The target was a bacterial GTP cyclohydrolase 1, the enzyme that begins folate synthesis from GTP.

Target sequence: MSESPGAIARLVGQLLKELGEDAFREGLERTPDRVEKALRYLTGGYRMEVADILNGALFVEEYDEMVVVKDIDVFSLCEHHLLPFFGKCHVAYMPRKKIVGLSKIPRLVEMYSRRLQVQERLTTQIATTLNEVLQPRGVAVVMEAVHLCMVMRGVEKQNSKAVTSAMLGAFRDRPETRAEFMELIKARGGLQI

Starting minibinder, 63 residues: RRRSERYRVFIFYELLPDGDILIQVRIYDDEGLAAEFEFTGDENLFEEYYEQIREKIDDFINR

Predicted starting complex, target first:
């Protein structure tokens, strides 16, 4: 992957003309540069590596344990229209011998989110990566997001959310474990202190 | 002397609106909630918090 500074901005200038705008009017003068910066930020996940994020694994005593990282902000670009989808992601795993720092889970979500994406693939990528790296008893990922391509194009009512999930290991195989996780992420105040 | 088979451990991690982190640990036995720990602070202190969390869990379960 290589980046040519100004290359996206030039394409945006051409895009503005094709949309019927005057790309040189004052209000659009800096738009090509601003869009390039925004798009390079929103696609920064292509330059991130799993090994750099999920490093420094710790080896621990094995307990009947569930680690839950909920309400992770998700901001991504739908690959079909290059329009945003955004929402919340909830991740859990049941460790065996390996754990990683808890803050690394949101960073992994961010890495895969900052790409052109499909929500179902994004959900699955997070789950399978955690499963492969940590080799846990199970992984669960649930994502709830609004897709602006559906809202802004008049296809759907506002507040329509797409929900996707990936359940691996114990979360797939044990209904009570899966139900327990689902209750934990649904209860905004039920397990609050 | 008590062993891990009696306990279930839940660890919740949450990024707060102000950028701090909240980590909650809940340990249950057959009678309900047996222990609860909470840590709040800067994300950059995570390794210190996590080691303390593991130590508290181990100490409680193995007392």
């Amino acid at each position: 992957m290589s980046e040519s500074p100004g290359a996206i901005a030039r394409l945006v200038g051409q895009l503005l003309k094709e949309l019927g705008e005057d790309a040189f009017r004052e209000g659009l003068e800096r738009t090509p540069d601003r869009v390039e910066k925004a798009l390079r930020y929103l696609t920064g996940g292509y330059r991130m590596e799993v090994a750099d994020i999920l490093n420094g694994a710790l080896f621990v005593e094995e307990y009947d344990e569930m680690v839950v990282v909920k309400d992770i902000d998700v901001f991504s670009l739908c690959e079909h229209h290059l329009l945003p989808f955004f929402g919340k992601c909830h991740v859990a795993y049941m460790p065996r011998k390996k754990i990683v720092g808890l803050s690394k889970i949101p960073r992994l979500v961010e890495m895969y989110s900052r790409r052109l994406q499909v929500q179902e693939r994004l959900t699955t990528q997070i789950a399978t990566t955690l499963n492969e790296v940590l080799q846990p008893r199970g992984v669960a990922v649930v994502m709830e997001a609004v897709h602006l391509c559906m809202v802004m194009r008049g296809v759907e009512k506002q507040n329509s959310k797409a929900v996707t999930s990936a359940m691996l290991g114990a979360f797939r195989d044990r209904p009570e474990t899966r139900a327990e996780f689902m209750e934990l992420i649904k209860a905004r105040g039920g397990l609050q202190i | 002397r008590r062993r891990s088979e009696r306990y279930r451990v839940f660890i919740f991690y949450e990024l707060l609106p102000d950028g701090d982190i909240l980590i909650q640990v809940r340990i249950y036995d057959d009678e309900g909630l047996a222990a609860e720990f909470e840590f709040t602070g800067d994300e950059n202190l995570f390794e210190e918090y996590y080691e303390q969390i593991r130590e508290k869990i181990d100490d409680f379960i193995n007392r």

The site centred on a target strand running from Glu65 to Lys70, with which the binder's first strand paired. The binder's helix lay against target Tyr63 and the stretch from Ile99 to Leu102, while side chains of its first strand reached Glu180 and Leu184 on a target helix. All structures and outcomes here were computed predictions, untested by experiment.

## Step 1: F12I

Phe12, on the binder's first strand, rested against target Val68 and Leu184. With F12I introduced, binding was predicted to improve, and this became the working design. Ile12 lay against target Lys70 instead, as did binder Glu14, and binder Arg2 gained a salt bridge to target Glu61. A β-branched residue may have suited the paired strand better.

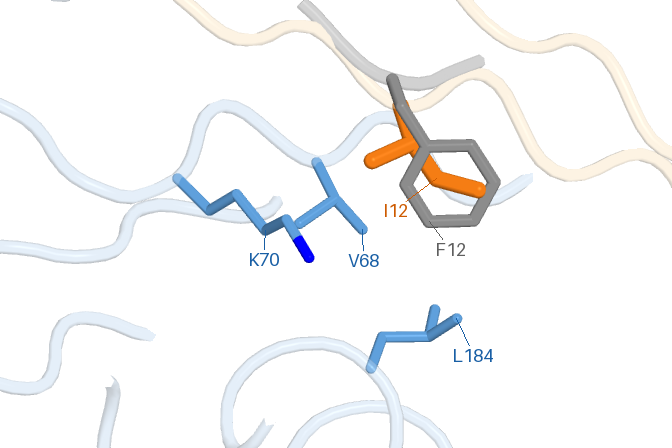
F12I beside target Val68, Lys70 and Leu184, with the old side chain gray, the new one orange and target residues blue. Here and below, any dashes link polar atoms that lie close in one sampled model; the description keeps to bonds found in a majority of the models.

## Step 2: F46H

Phe46, on the binder's helix, touched target Gly101 and Leu102. Against the working design, F46H was predicted to be equivalent, and it was not kept. His46 hydrogen-bonded to target Ser103, and binder Leu15 reached target Pro106, perhaps offsetting the lost hydrophobic packing.

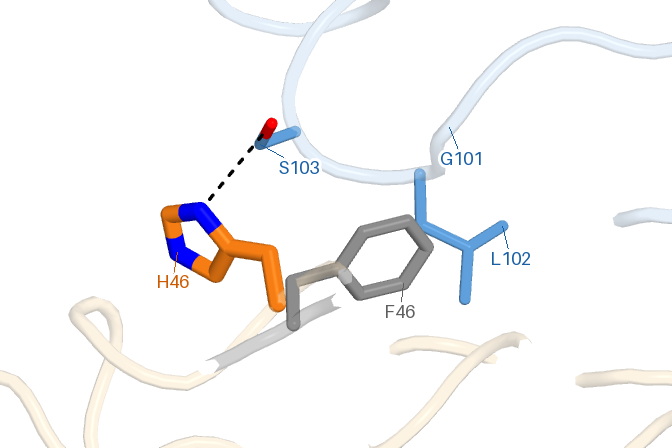
F46H with target Gly101, Leu102 and Ser103.

## Step 3: R2E, F46H and I61A

In the binder, loop residue Arg2 paired with target Glu61, while helix residues Phe46 and Ile61 met target Leu102 and Tyr63, respectively. On this prediction, the mutations made binding weaker. Glu2 had no lasting partner, His46 again bonded to target Ser103, and Ala61 still touched Tyr63. Since F46H alone had been neutral, the charge reversal or the smaller alanine was the likelier cause.

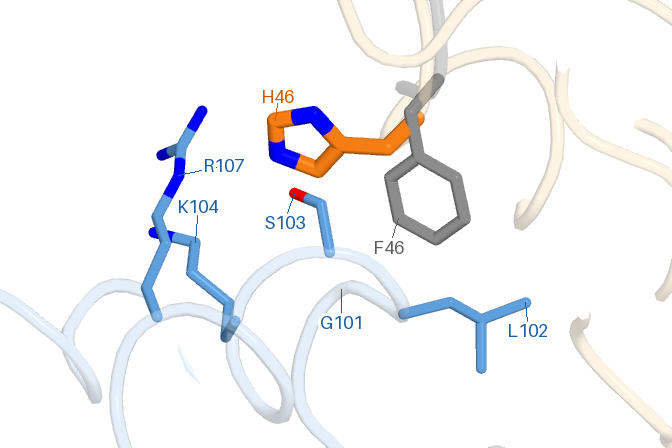
F46H beside the target stretch from Gly101 to Lys104.

## Step 4: V9I

Binder Val9 made backbone hydrogen bonds to target Asp64 and Met66 and leaned on Glu65. After V9I the modelled interface was plausibly more stable, and the mutation was carried forward. Ile9 preserved those contacts and also reached target Tyr63, suggesting that the extra carbon added packing without disturbing the strand.

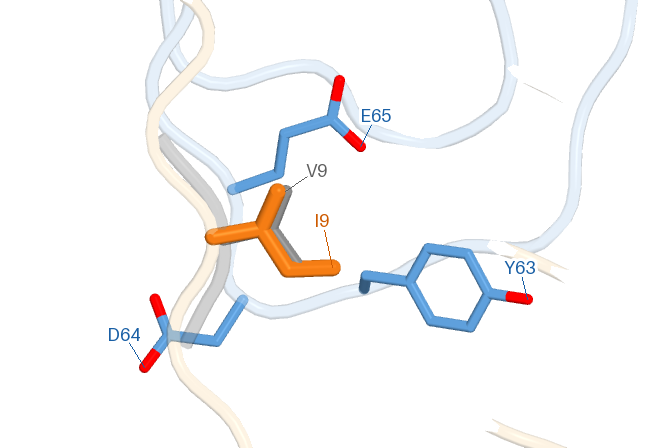
V9I with target Tyr63, Asp64 and Glu65.

## Step 5: I11K

Binder Ile11 sat against target Val67, its backbone bonded to Met66 and Val68. Placed in the working design, I11K shifted predicted binding unfavorably. Lys11 formed a salt bridge with target Glu65, but the binder moved and its Arg54 lost that same partner. The lysine probably competed for an acid that was already paired.

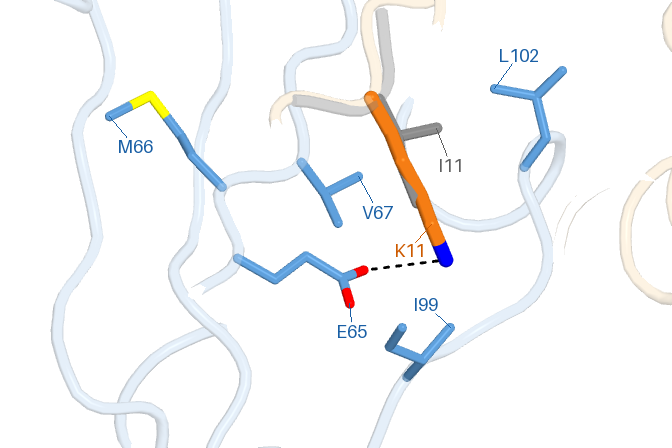
I11K with target Glu65, Val67, Ile99 and Leu102.

## Step 6: D58E

Asp58, on the binder's helix, hydrogen-bonded to target Tyr63. With D58E introduced, binding was expected to weaken. Glu58 kept the bond, but binder Ile57 left Tyr63 and binder Arg54 left target Val60. Accommodating the longer side chain may have loosened the neighbouring helix contacts.

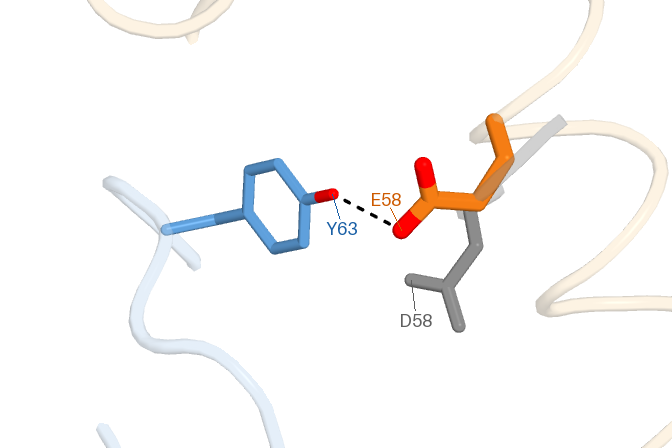
D58E beside target Tyr63.

## Step 7: S4G, I11K and Y13F

Binder Ser4, in a loop, touched target Tyr63; on the first strand, Ile11 met target Val67 and Tyr13 met target Val69 and Leu102. Compared with the working design, predicted binding was weaker. Gly4 lost its contact, while Phe13 retained the tyrosine's partners. The binder shifted again as Lys11 took target Glu65 from Arg54, making I11K the main suspect.

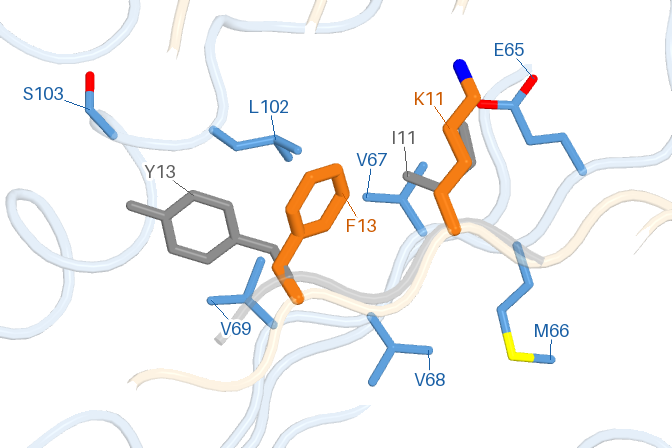
Y13F and I11K with target Glu65, Val67, Val69 and Leu102.

## Step 8: R54I

From the binder's helix, Arg54 lay across target Val60 and Ile99 and formed a salt bridge with Glu65. On this prediction, R54I made binding far weaker. Ile54 only grazed target Glu61, and the binder changed position. Isoleucine apparently lacked both the reach and the charge to hold the helix here.

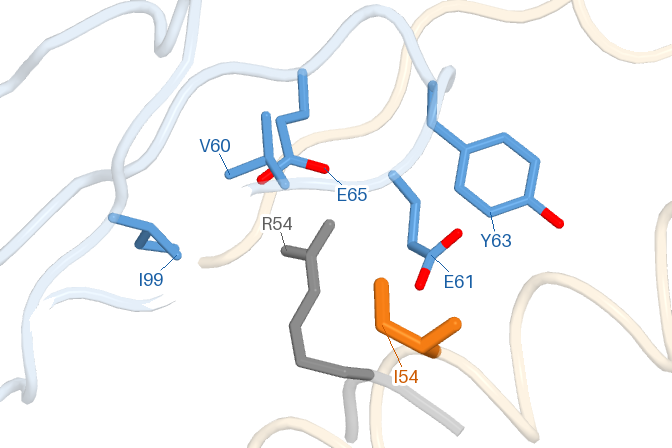
R54I with target Val60, Glu61, Glu65 and Ile99.

## Step 9: R8W, I12L and Y50A

Binder Arg8 paired with target Asp64 and Glu180, Ile12 touched target Lys70 and Leu184, and Tyr50 on the helix covered target Leu58, Ile99, Gly101 and Leu102. After these mutations the computed interface looked far less stable. The binder could not be placed reliably, so no new contacts could be read. Losing the charge and the broad ring plausibly both hurt, though no mutation could be singled out.

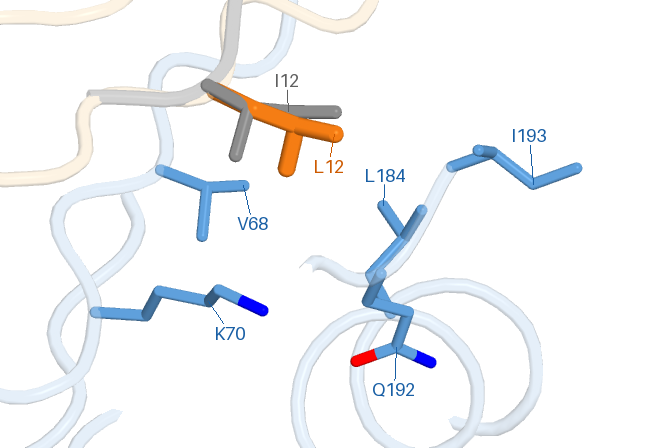
I12L with target Val68, Lys70 and Leu184.

## Step 10: E14T, L15Y and D58E

Binder Glu14 paired with target Lys70 but lay near the like-charged Asp71; its strand neighbour Leu15 had no steady partner, and binder Asp58 bonded to target Tyr63. Together, the mutations left predicted binding about where it was and were not kept. Thr14 gave up both salt bridge and repulsion, Tyr15 reached target Val69, Ile72 and Pro106, and Glu58 kept its bond but approached target Glu61. Gains and losses may have cancelled.

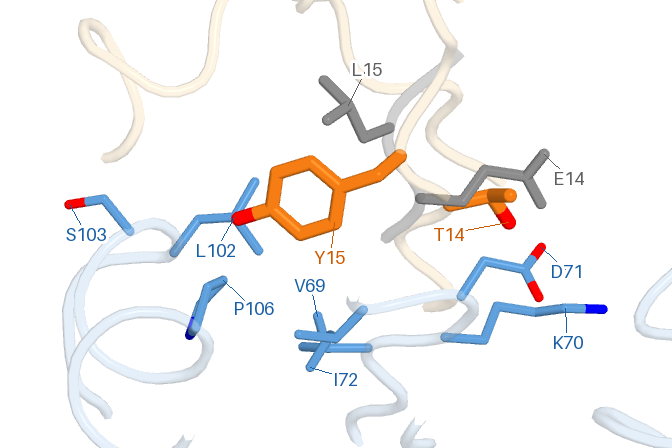
L15Y and E14T with target Val69, Lys70, Asp71, Ile72 and Pro106.

## Step 11: F10M

Phe10, on the binder's first strand, nestled against target Met66, Glu180 and Leu184. With F10M introduced, binding was predicted to weaken. Met10 touched the same residues, but the salt bridges from binder Arg8 to target Asp64 and binder Glu14 to target Lys70 disappeared. A rigid ring probably filled this patch better than a flexible chain.

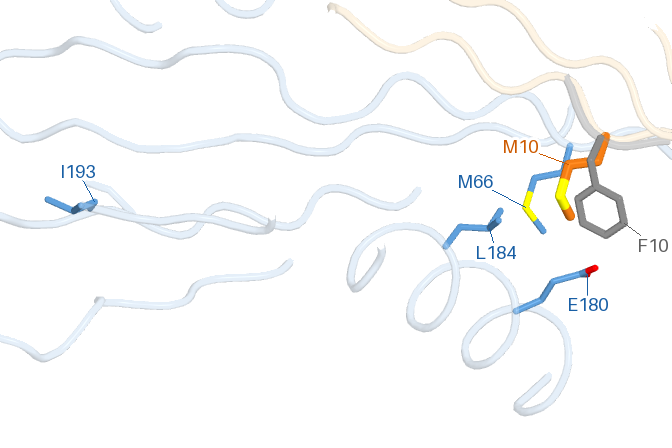
F10M with target Met66, Glu180 and Leu184.

## Step 12: I23M

Ile23, on the binder's second strand, pressed against target Leu102. Relative to the working design, I23M gave weaker predicted binding. Met23 only brushed the leucine, suggesting that a branched shape mattered here beyond hydrophobicity alone.

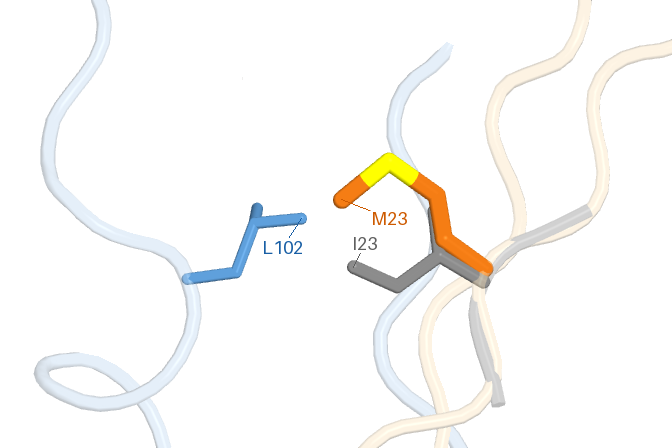
I23M beside target Leu102.

## Step 13: Y28W, E36L and R54S

Tyr28 and Glu36, on the binder's second and third strands, had no lasting target contacts, whereas Arg54 held target Val60, Glu65 and Ile99. On this prediction, the mutations made binding far weaker. None of the new residues engaged the target steadily. Given step 8, losing Arg54 was the likeliest cause, although the others could have affected the fold.

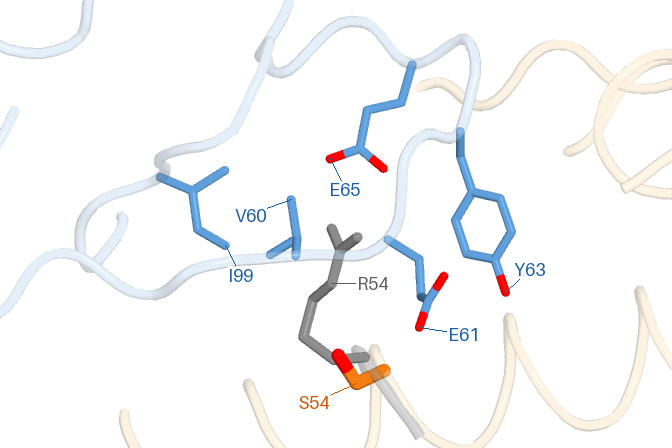
R54S with target Val60, Glu65 and Ile99.

## Step 14: R8Q

Arg8, at the start of the binder's first strand, bridged target Asp64 and Glu180. After R8Q the modelled interface appeared much less stable. Gln8 still touched Asp64 and hydrogen-bonded to Glu180, but contacts elsewhere lapsed, including binder Ser4 against target Tyr63. A neutral amide seemingly could not replace a positive charge between these acids.

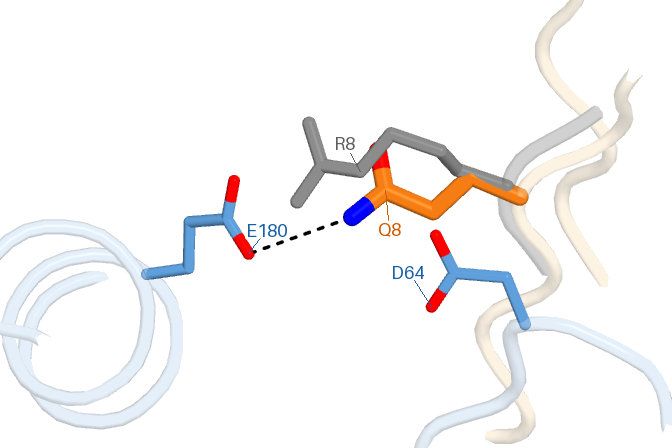
R8Q with target Asp64 and Glu180.

## Step 15: Y7F, Y13F and F46E

Binder Tyr7, in a loop, grazed target Asp64, Tyr13 lay on target Val69 and Leu102, and Phe46 met target Gly101 and Leu102. Placed in the working design, the mutations shifted predicted binding favorably, and all were kept. Phe7 stayed peripheral, Phe13 added contact with target Ser103, and Glu46 hydrogen-bonded to Ser103 and the Leu102 backbone. A carboxylate suits the exposed amides at the start of a helix, which could explain the gain, but no variant isolated it.

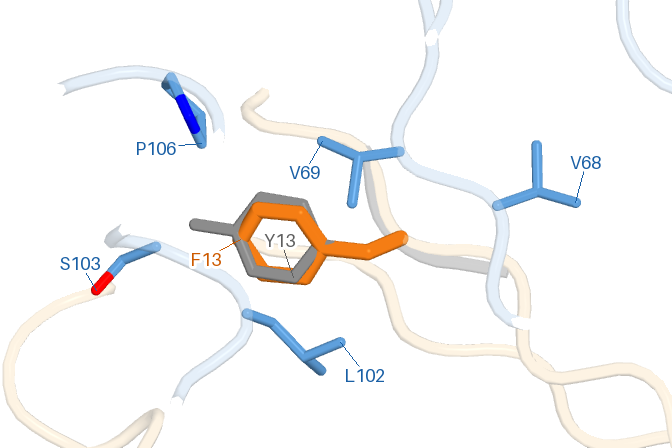
Y13F with target Val69, Leu102 and Ser103.

## Step 16: L15Y

Leu15, on the binder's first strand, had no consistent target partner. Against the updated working design, L15Y was predicted to bind more weakly. Tyr15 reached target Val69, Ile72 and Pro106, while binder Phe13 lost target Ser103. The rings may have crowded each other, but the contacts did not clearly explain the result.

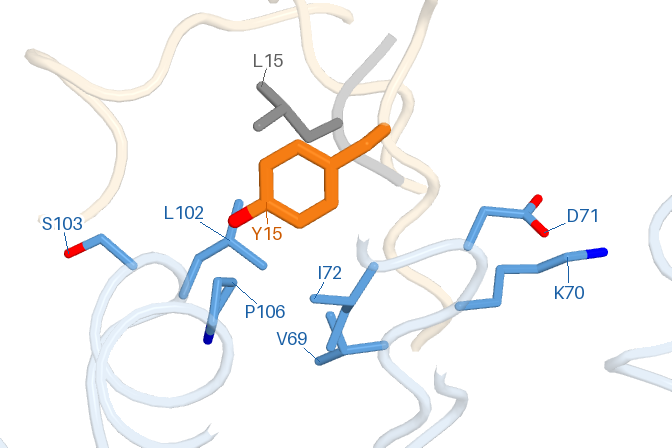
L15Y with target Val69, Ile72, Ser103 and Pro106.

## Step 17: L22F

Leu22, on the binder's second strand, made no sustained contact with the target. On this prediction, L22F made essentially no difference to binding, and it was not kept. Phe22 found no partner either, presumably because the position lay outside the interface.

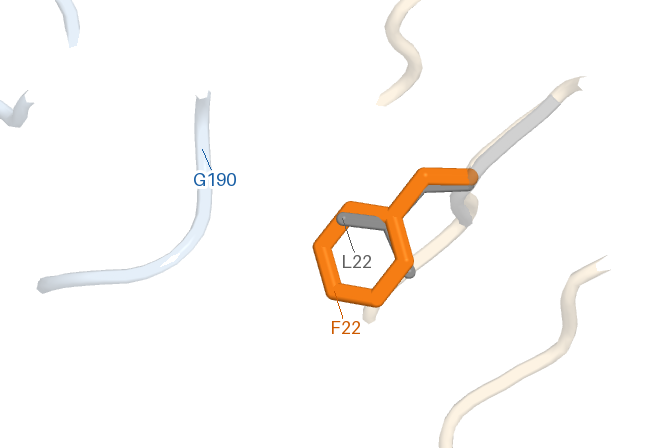
L22F with target Gly190.

## Step 18: R8E, Y50I and R54Y

Binder Arg8 paired with target Asp64 and Glu180, Tyr50 covered target Ile99, Gly101 and Leu102, and Arg54 held target Glu65 and Ile99. After these mutations the predicted interface was far less stable. No dependable binding arrangement emerged. Placing an acid between acids while removing Arg54 probably contributed, in line with steps 8 and 14; the share of Y50I remained unknown.

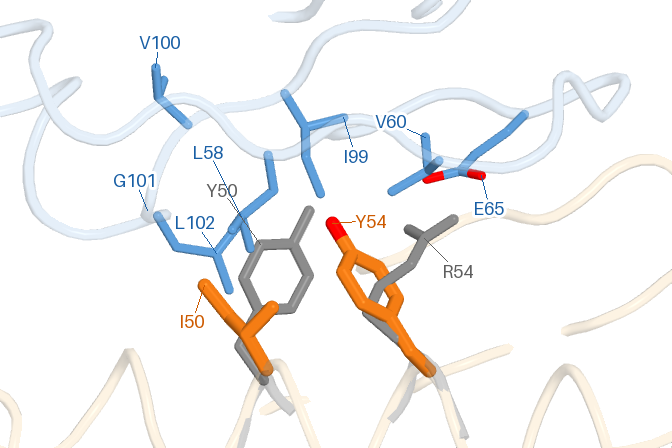
R54Y and Y50I, laid onto the earlier design's pose, with target Val60, Glu65, Ile99 and Leu102.

## The final design

The best design came from step 15 and carried Y7F, V9I, F12I, Y13F and F46E. Its interface was confidently modelled, and its predicted binding was far better than that of the starting design.

Final sequence: RRRSERFRIFIIFELLPDGDILIQVRIYDDEGLAAEFEFTGDENLEEEYYEQIREKIDDFINR

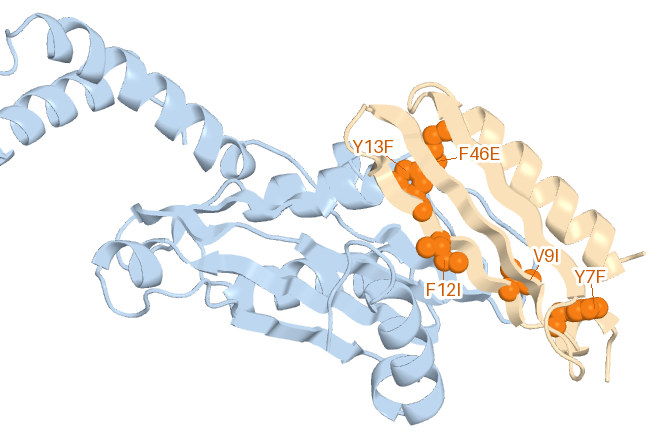
The final complex, with the target pale blue, the binder pale orange and side chains that differ from the start as orange spheres.

## What this target wanted

The predictions favored a binder strand paired with the target backbone from Asp64 to Lys70. It carried isoleucines at binder positions 9, 11 and 12, an aromatic ring at 10 against target Met66 and Leu184, and another at 13 against target Val69 and Leu102. The clearest preferences were for binder Arg8, between target Asp64 and Glu180, and binder Arg54, reaching target Glu65 and Ile99: every variant lacking either fared far worse.

Around target Leu102, the favored design used the binder's branched Ile23, aromatic Tyr50 and hydrogen-bonding Glu46, though the last two were never tested in isolation. Around target Tyr63, it used the binder's short Asp58, flanked by Ile57 and Ile61.

The predictions argued against a competing lysine at binder position 11, flexible methionines at 10 or 23, and, as single mutations, glutamate at 58 or tyrosine at 15. An added contact was no guarantee of better predicted binding, especially when it displaced an existing one.